Supplementary Note: Sequential substitutions in a two-helix minibinder against an alphaproteobacterial 2Fe-2S ferredoxin

The target was a 2Fe-2S ferredoxin from Alphaproteobacteria.

Target sequence: MPKIAITNLAGDTRTIDAETGLSLMENIRNNDFDDLQALCGGCCSCCTCHVYVDTDWYGKLPTPQDDESDLVEDSEHFRDGESRLSCQIEVTDGMTGLHVTIAPEV

Starting binder sequence: NLKQLMYKINAILWNYLFDEYLRLEAKTGASKRERRRRARERTNAIVRPIHKRMLEIIREIEQ

A model of the two together, with the target as the first chain:
Amino acid sequence: MPKIAITNLAGDTRTIDAETGLSLMENIRNNDFDDLQALCGGCCSCCTCHVYVDTDWYGKLPTPQDDESDLVEDSEHFRDGESRLSCQIEVTDGMTGLHVTIAPEV
Amino acid sequence: NLKQLMYKINAILWNYLFDEYLRLEAKTGASKRERRRRARERTNAIVRPIHKRMLEIIREIEQ
């Protein structure tokens, strides 16, 4: 199980043992990070699963599809080179050491 | 568990309302991107408070 660090809105960081094959959004929700709303349930529609990926890791993740990019770029809290929608990131074994921060909601 | 049930219910509600608001936005002549943005914002404004309230209730039950 890859070890992934999650920082909440208050700035508190916990490391989770992530389940591969689930999305990062599902892993964050399943580990009681209530700050991640994910209102649409992972349909890439609501922009409420927005996270900042550590810059060392951003380029290692699969490139976002156009619909994810269009949606997250409309956020007032968008950070180029960091912002991803966590419902669009599948957790894999190679992700130990990944760190993400839950983004403010709009 | 109760949180997982909440997530499923709220996702159903969110997607239902989004589709309804998107249909209403079709009347406005706005671009596809703008219609979706308006529908999303309106849907989030309804579902976000419901989501927060359901979390509060679950926390009270589980104390």

All structures and all binding outcomes described here were computed; none was measured in the laboratory.

Round 1 tested H51V. In the starting design, binder H51, on the second helix, packed against Q37 and L39 of the target. Under H51V, the interface with the target was predicted to become weaker, and the starting design remained the running best. V51 still packed on target L39 but no longer reached Q37. Nearby, binder N44 gained packing on L39, while binder R48 lost its salt bridge with target E105. The likely reason is size: valine is smaller than histidine and covered less of this surface.

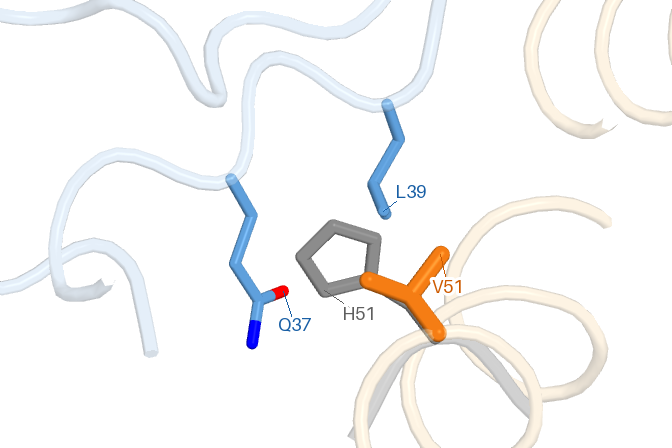
Close-up of H51V, with the old side chain in gray, the new one in orange and target residues Q37 and L39 in blue. Here and below, any dashes link polar atoms that lie close in one sampled model; some don't hold up in repeat predictions, and the text doesn't count them.

Round 2 combined Q4M + H51P. Binder Q4, on the first helix, hydrogen-bonded to target N30, and H51 packed on target Q37 and L39 as before. By the model's reckoning, the Q4M + H51P variant was a much weaker binder than the running best, so neither substitution was kept. Neither new side chain could be placed reliably against the target. Methionine cannot replace the side-chain hydrogen bond of glutamine, and proline tends to disturb a helix; either may have contributed, but the round does not separate them.

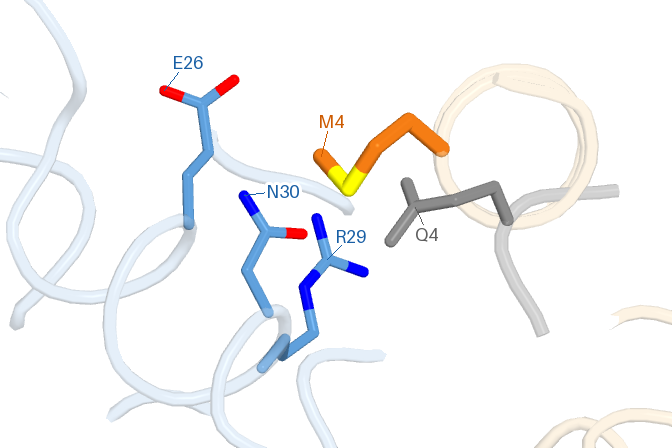
Close-up of Q4M, with target residues E26, R29 and N30.

Round 3 combined K3R + R40H. Binder K3, near the start of the first helix, formed salt bridges with target D32 and D34. Binder R40, on the second helix, packed on target S45, C46 and L71 and paired with the acidic D74. According to the structural model, K3R + R40H greatly decreased binding to the target, and the running best did not change. The predicted positions of both new side chains were too uncertain to assign contacts. Arginine keeps the positive charge of lysine, so charge alone gives no reason to blame K3R; histidine is shorter than arginine and usually less charged, which may have weakened the second site. The pair leaves this unresolved.

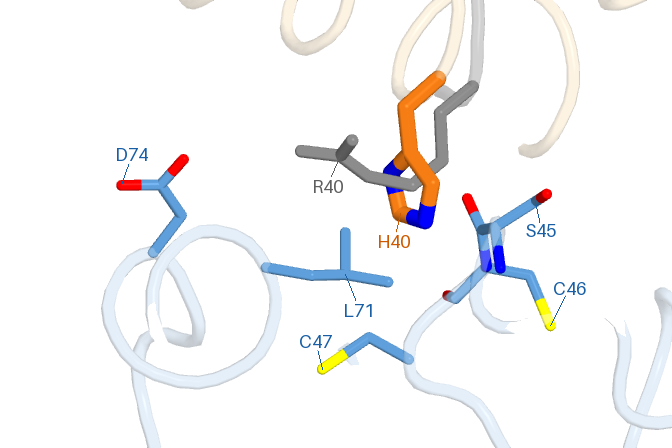
Close-up of R40H, with target residues S45, C46, C47, L71 and D74.

Round 4 tested R33Q alone. Binder R33, at the beginning of the second helix, formed a salt bridge with target D74. Under R33Q, the interface was predicted to become weaker, and R33 was retained. Q33 made only slight contact with target D70 and none with D74. The probable cause is the loss of charge: glutamine is polar but neutral, and cannot form a salt bridge with an aspartate.

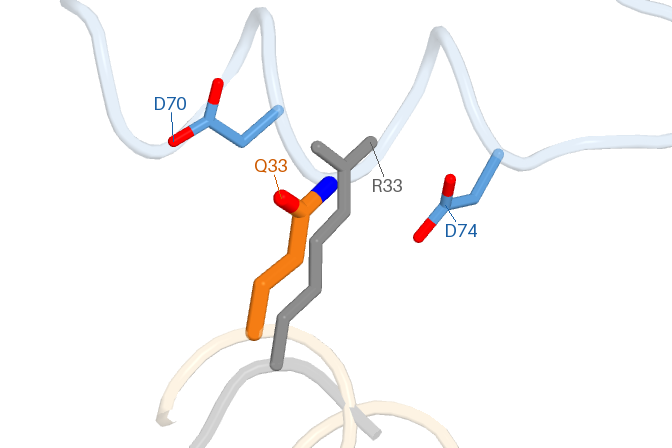
Close-up of R33Q, with target residues D70 and D74.

Round 5 combined K3Y + R33Y, replacing two basic residues that paired with target acids: K3 with D32 and D34, and R33 with D74. By the model's reckoning, the K3Y + R33Y variant was a much weaker binder than the running best, which stood unchanged. Neither tyrosine settled into a dependable predicted position. Tyrosine is aromatic and normally uncharged, so the likeliest explanation is that both salt-bridging sites lost their attraction at once, although the share due to each is unknown.

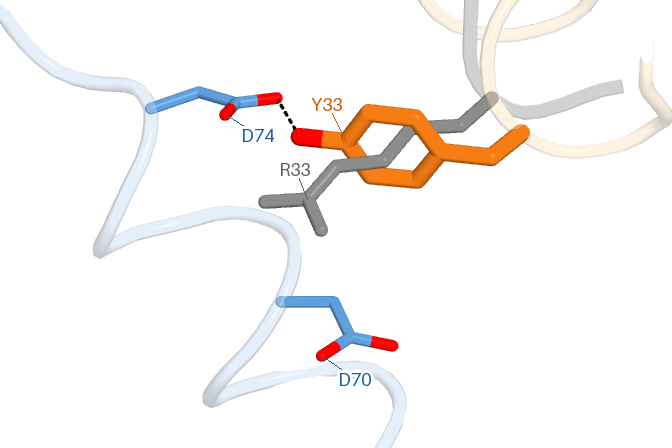
Close-up of R33Y, with target residues D70 and D74.

Round 6 combined W14Y + R36M. Binder W14, in the middle of the first helix, packed on target L39, C40, S45 and C46. Binder R36, on the second helix, made only marginal contact with target S45. According to the structural model, W14Y + R36M decreased binding to the target, and both original residues stayed. Y14 preserved the packing and added a hydrogen bond to the backbone of S45, while M36 had no stable contact. Binder N15 newly packed on C43 and hydrogen-bonded to S45, and F18 packed on S45, but N44 lost its hydrogen bond to the backbone of C46. Tyrosine's smaller ring may have filled the site less well, though the contact list alone does not account for the result.

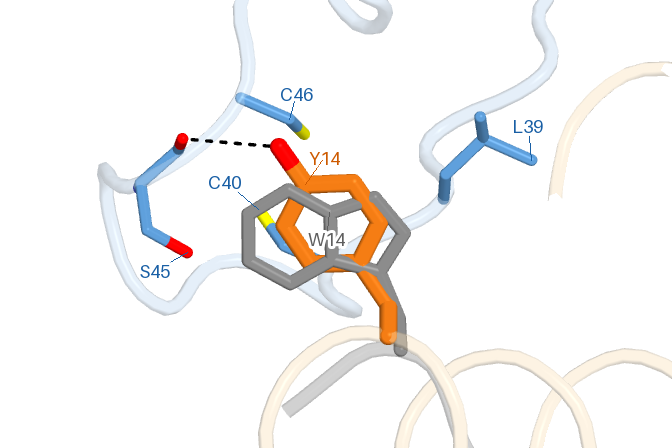
Close-up of W14Y, with target residues L39, C40, S45 and C46.

Round 7 returned to the same position with W14Q alone, again replacing the tryptophan that packed on target L39, C40, S45 and C46. Under W14Q, the interface was predicted to become weaker, and W14 was kept. Q14 packed only on L39 and C40. Binder N15 gained packing on C43 and a hydrogen bond to S45, and F18 gained packing on S45, but these did not offset the change in the prediction. Glutamine lacks the broad aromatic surface of tryptophan, which probably explains the reduced coverage.

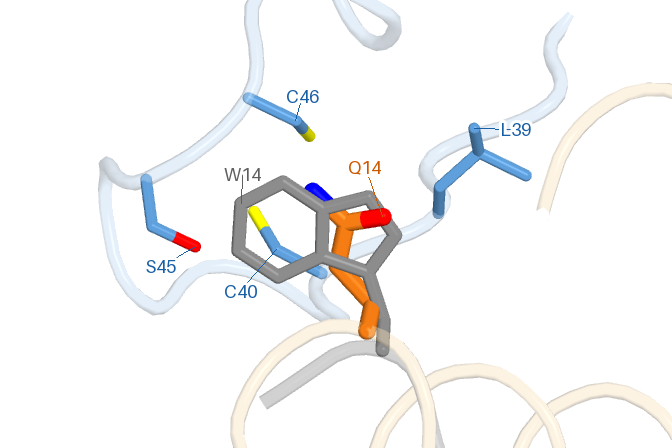
Close-up of W14Q, with target residues L39, C40, S45 and C46.

Round 8 combined N15Y + R33K. Binder N15, on the first helix, hydrogen-bonded to the backbone of target C40, and R33 formed its salt bridge with D74. By the model's reckoning, the N15Y + R33K variant was a weaker binder than the running best, and it was set aside. Y15 packed on C40, C43 and S45 and hydrogen-bonded to S45, yet it lost the bond to the C40 backbone. K33 kept a positive charge but made only slight contact with D74. The weakened contact at position 33 may have outweighed the new packing, but the two effects cannot be separated.

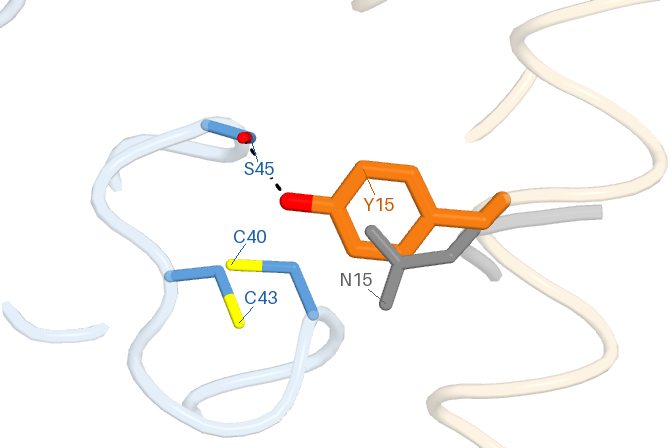
Close-up of N15Y, with target residues C40, C43 and S45.

Round 9 combined Y7F + A11I, both on the first helix. Binder Y7 packed on target R29, and A11 lightly touched L39, C40 and G41. According to the structural model, Y7F + A11I decreased binding to the target, leaving the running best as it was. F7 still packed on R29, and the bulkier I11 packed on C40 and G41. These contacts do not explain the decline. Phenylalanine lacks tyrosine's hydroxyl and isoleucine is larger than alanine, but nothing in the model shows which change mattered.

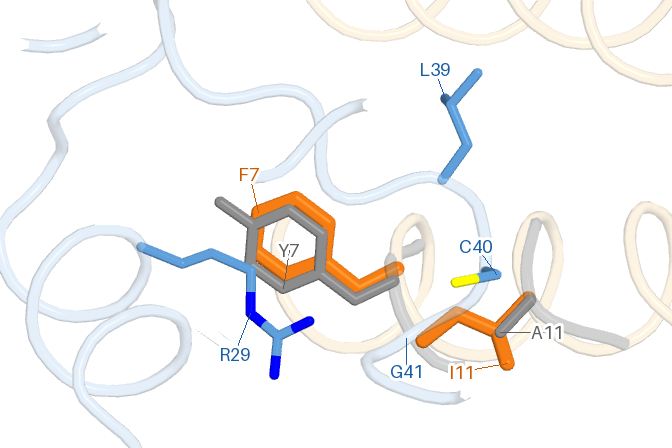
Close-up of Y7F and A11I, with target residues R29, L39, C40 and G41.

Round 10 combined N15H + R48Q. Binder N15 hydrogen-bonded to the backbone of target C40. Binder R48, on the second helix, packed on and hydrogen-bonded to Q37, formed a salt bridge with E105 and hydrogen-bonded to the backbone of V106. Under N15H + R48Q, the interface was predicted to become stronger, and both substitutions were carried forward. H15 kept the bond to the C40 backbone and added packing on C40 and C43. Q48 gave up the contacts with E105 and V106, but kept those with Q37 and added packing on L39, where binder V47 also began to pack. The larger ring of histidine may have helped by covering more surface while staying polar; the contribution of R48Q remains unisolated.

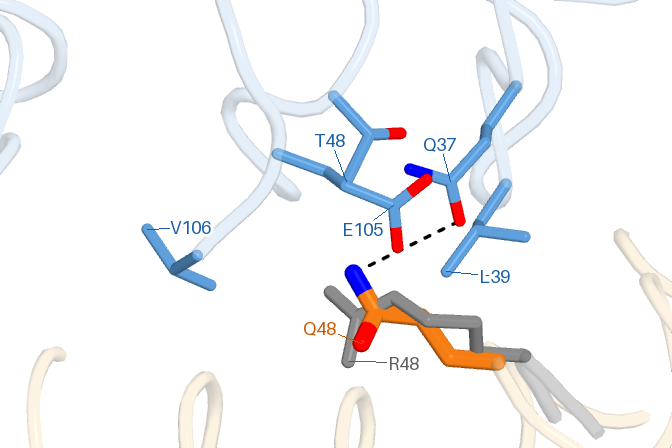
Close-up of R48Q, with target residues Q37, L39, T48, E105 and V106.

Round 11 combined K3D + R40I on this new running best. Binder K3 paired with target D32 and D34, while R40 packed on C46 and L71 and formed a salt bridge with D74. By the model's reckoning, the K3D + R40I variant was a much weaker binder than the running best, and neither substitution was adopted. D3 placed a negative charge close to the negative charges of D32 and D34, and I40 retained only the packing on C46. Charge repulsion at one site and a lost salt bridge at the other plausibly acted together.

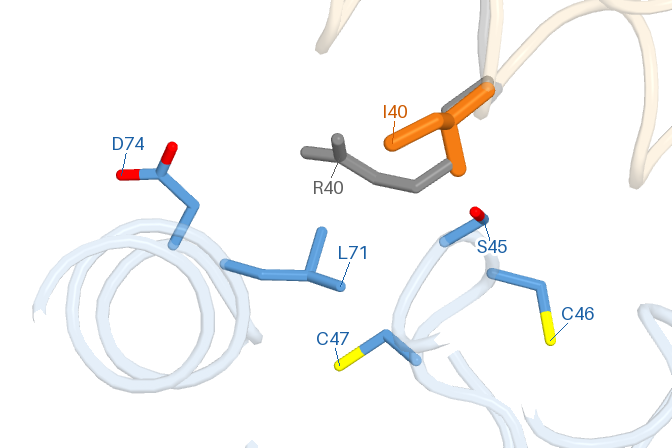
Close-up of R40I, with target residues S45, C46, C47, L71 and D74.

Round 12 combined H15L + L55V. Binder H15 hydrogen-bonded to the backbone of target C40 and packed on C40 and C43; binder L55, on the second helix, packed on D34. According to the structural model, H15L + L55V greatly decreased binding to the target, so H15 and L55 remained. L15 packed only on C43, V55 still packed on D34, and binder Q4 gained a hydrogen bond to N30. Leucine's side chain cannot form hydrogen bonds, which probably accounts for the lost link to C40. The part played by L55V is unclear.

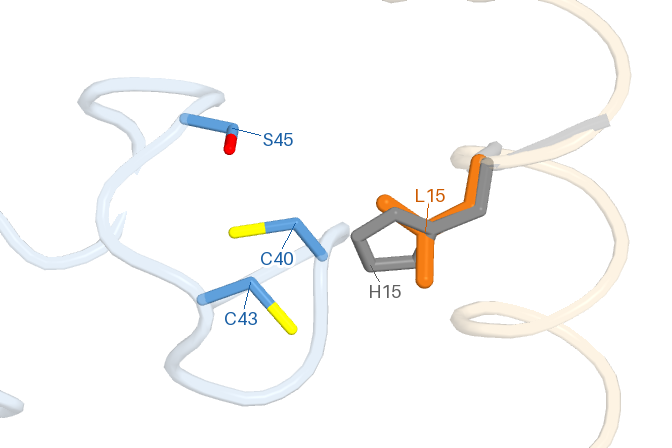
Close-up of H15L, with target residues C40, C43 and S45.

Round 13 tested H51R alone. Binder H51 packed on target Q37 and L39. Under H51R, the interface was predicted to become stronger, and R51 joined the running best. R51 kept the packing on Q37 and L39 and added hydrogen bonds to the backbone of D34 and L36. Binder N44 also packed on L39, and Q48 on V106. Arginine is longer than histidine and rich in hydrogen-bonding groups, which likely let it combine packing with polar contacts.

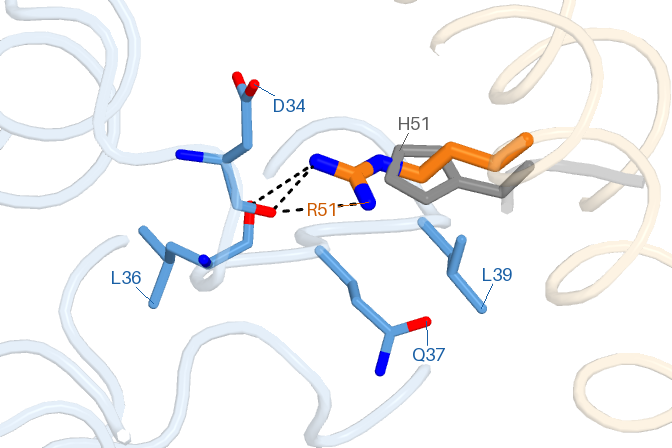
Close-up of H51R, with target residues D34, L36, Q37 and L39.

Round 14 tested R33V alone, at the position where binder R33 formed a salt bridge with target D74. By the model's reckoning, the R33V variant was a much weaker binder than the running best, and R33 was retained. No reliable placement was obtained for V33. Valine is short, nonpolar and uncharged, so the loss of the pairing with D74 is the likeliest reason.

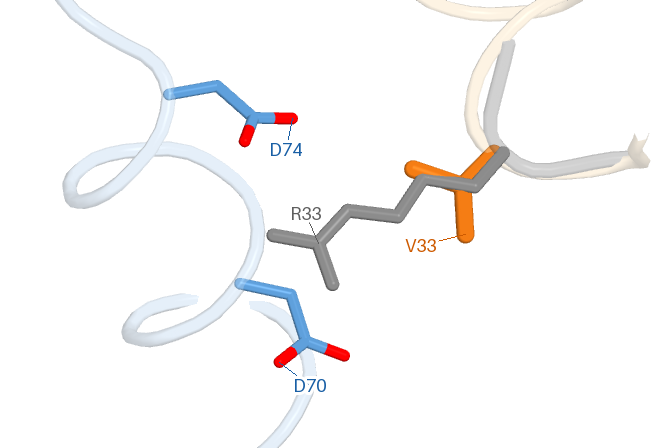
R33V laid onto the earlier design's pose, with target residues D70 and D74.

Round 15 combined K8P + N10Q, both on the first helix. Binder K8 had no stable contact with the target, and N10 only grazed L39. According to the structural model, K8P + N10Q increased binding to the target, and both substitutions were carried forward. P8 still made no stable contact. Q10 packed on L39 and hydrogen-bonded to the backbone of Q37 and A38, while binder R51 exchanged its bond to the L36 backbone for one to that of Q37. Glutamine is longer than asparagine by one carbon, which may have brought its polar end within reach. Any effect of K8P is not visible in the contacts.

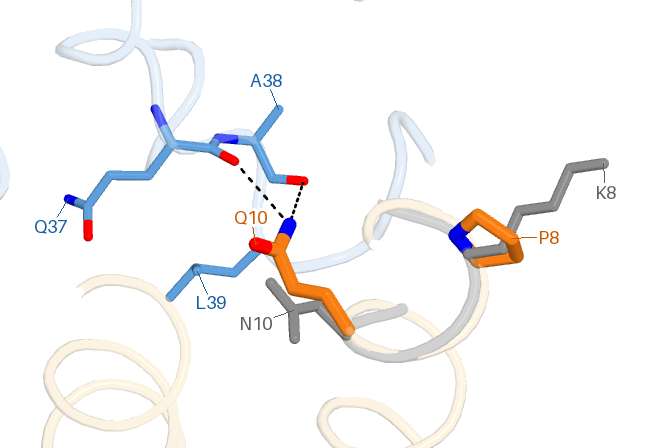
Close-up of K8P and N10Q, with target residues Q37, A38 and L39.

Round 16 combined W14Y + Q48L. Binder W14 packed on target L39, C40, S45 and C46. Binder Q48 packed on Q37, L39 and V106, and hydrogen-bonded to Q37 and to the backbone of E105 and V106. Under W14Y + Q48L, the interface was predicted to become much weaker, and the running best was unchanged. Y14 lost the packing on S45, although binder F18 gained it. L48 kept its packing but none of its hydrogen bonds. Elsewhere, H15 lost packing on C40, and R33 and N44 lost hydrogen bonds to the backbone of D70 and C46. Leucine's nonpolar side chain explains the missing bonds at position 48, but the total loss belongs to the pair.

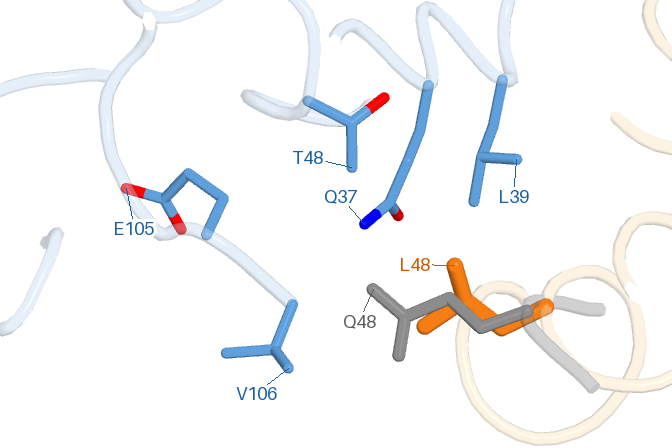
Close-up of Q48L, with target residues Q37, L39, T48, E105 and V106.

Round 17 tested K3I alone, replacing the lysine that formed salt bridges with target D32 and D34. By the model's reckoning, the K3I variant was a weaker binder than the running best, and K3 stayed. I3 made only faint contact with D34, and binder V47 lost its packing on L39. Isoleucine carries no charge, so it could not maintain the attraction to the two aspartates; this probably accounts for the decline.

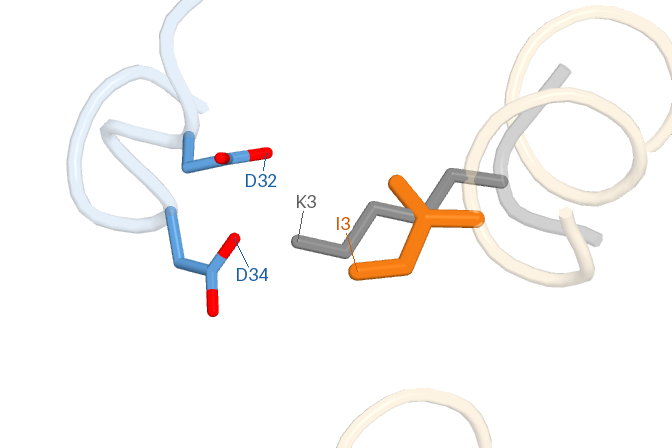
Close-up of K3I, with target residues D32 and D34.

Round 18 combined R40Q + R51L. By now binder R40 packed on target C46 and L71, without its earlier salt bridge to D74. Binder R51 packed on Q37 and L39 and hydrogen-bonded to the backbone of D34 and Q37. According to the structural model, R40Q + R51L greatly decreased binding to the target, and both arginines were kept. Q40 packed on C46 and hydrogen-bonded to the backbone of S45, but lost L71. L51 retained only its packing. Binder V47 lost packing on L39, and Q48 its bond to the V106 backbone. The nonpolar leucine could not replace arginine's hydrogen bonds, a likely but not isolated cause.

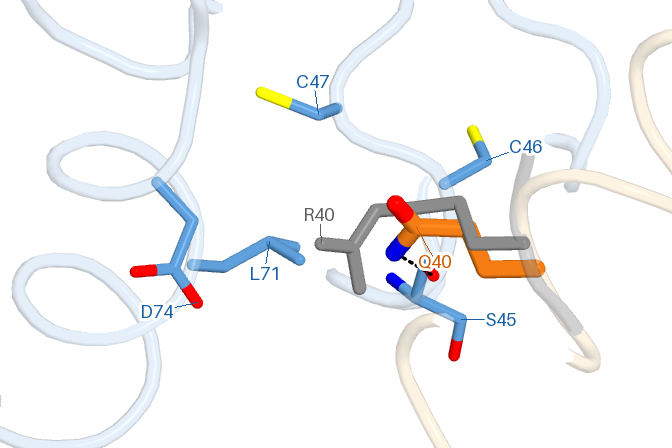
Close-up of R40Q, with target residues S45, C46, C47, L71 and D74.

Round 19 combined R40S + R51Y, at the same two positions and with the same starting contacts. Under R40S + R51Y, the interface was predicted to become weaker, and the running best stood. S40 hydrogen-bonded to the backbone of S45 but lost the packing on C46 and L71. Y51 kept its packing on Q37 and L39 and its bond to the D34 backbone, but not the one to Q37. Binder R37 gained packing on D74 and K52 a salt bridge with E105, whereas Q10 lost its bonds to the backbone of Q37 and A38, and Q48 its bond to that of V106. Serine's small size probably explains the lost packing at position 40; the pair does not show which substitution cost more.

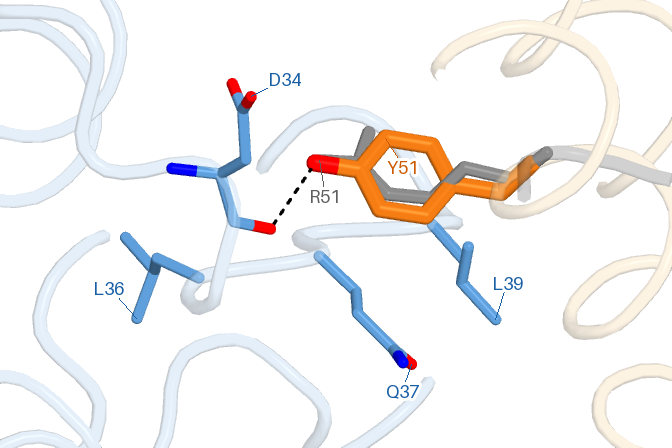
Close-up of R51Y, with target residues D34, L36, Q37 and L39.

The overall best design was therefore the one reached in round 15, carrying K8P + N10Q + N15H + R48Q + H51R. It was predicted to bind far more strongly than the starting design.

Final binder sequence: NLKQLMYPIQAILWHYLFDEYLRLEAKTGASKRERRRRARERTNAIVQPIRKRMLEIIREIEQ

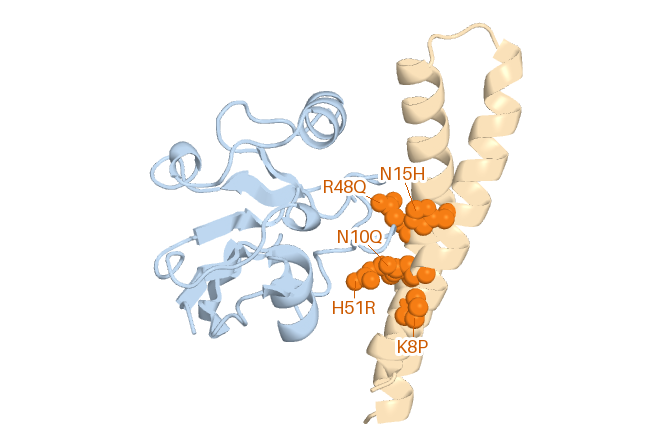
The whole final complex, with the target in pale blue, the binder in pale orange and the side chains that differ from the start as orange spheres.

Taken together, the predictions favor a binder that meets this target's acidic patches with positive charge and its cysteine-rich loop with close packing and selected polar contacts. At position 3, lysine suits target D32 and D34; the isolated change to isoleucine was unfavorable, and an acidic residue would face like charge. At position 33, arginine is favored opposite D70 and D74, since both neutral replacements tested alone were predicted to weaken binding. Lysine there made a poorer contact, but was tested only alongside another change.

At position 14, the broad aromatic surface of tryptophan is favored against L39, C40, S45 and C46. Glutamine alone was unfavorable, and tyrosine fared poorly in both of its combinations. Position 15 appears to suit histidine, which can pack on C40 and C43 while bonding to the C40 backbone, although its benefit arrived together with R48Q. Position 10 similarly appears to suit glutamine, with K8P as an untested partner.

Position 51 favors a long side chain that both packs on Q37 and L39 and hydrogen-bonds to the nearby backbone: arginine improved the prediction on its own, whereas valine weakened it. At position 48, glutamine is compatible with the best design, and a purely nonpolar replacement is doubtful. Position 40 favors keeping arginine, whose packing spans C46 and L71, but every alternative there was tested in a pair. The main things to avoid are removing positive charge near the target's aspartates, shrinking the tryptophan at position 14, and trading side chains that both pack and hydrogen-bond for ones that only pack.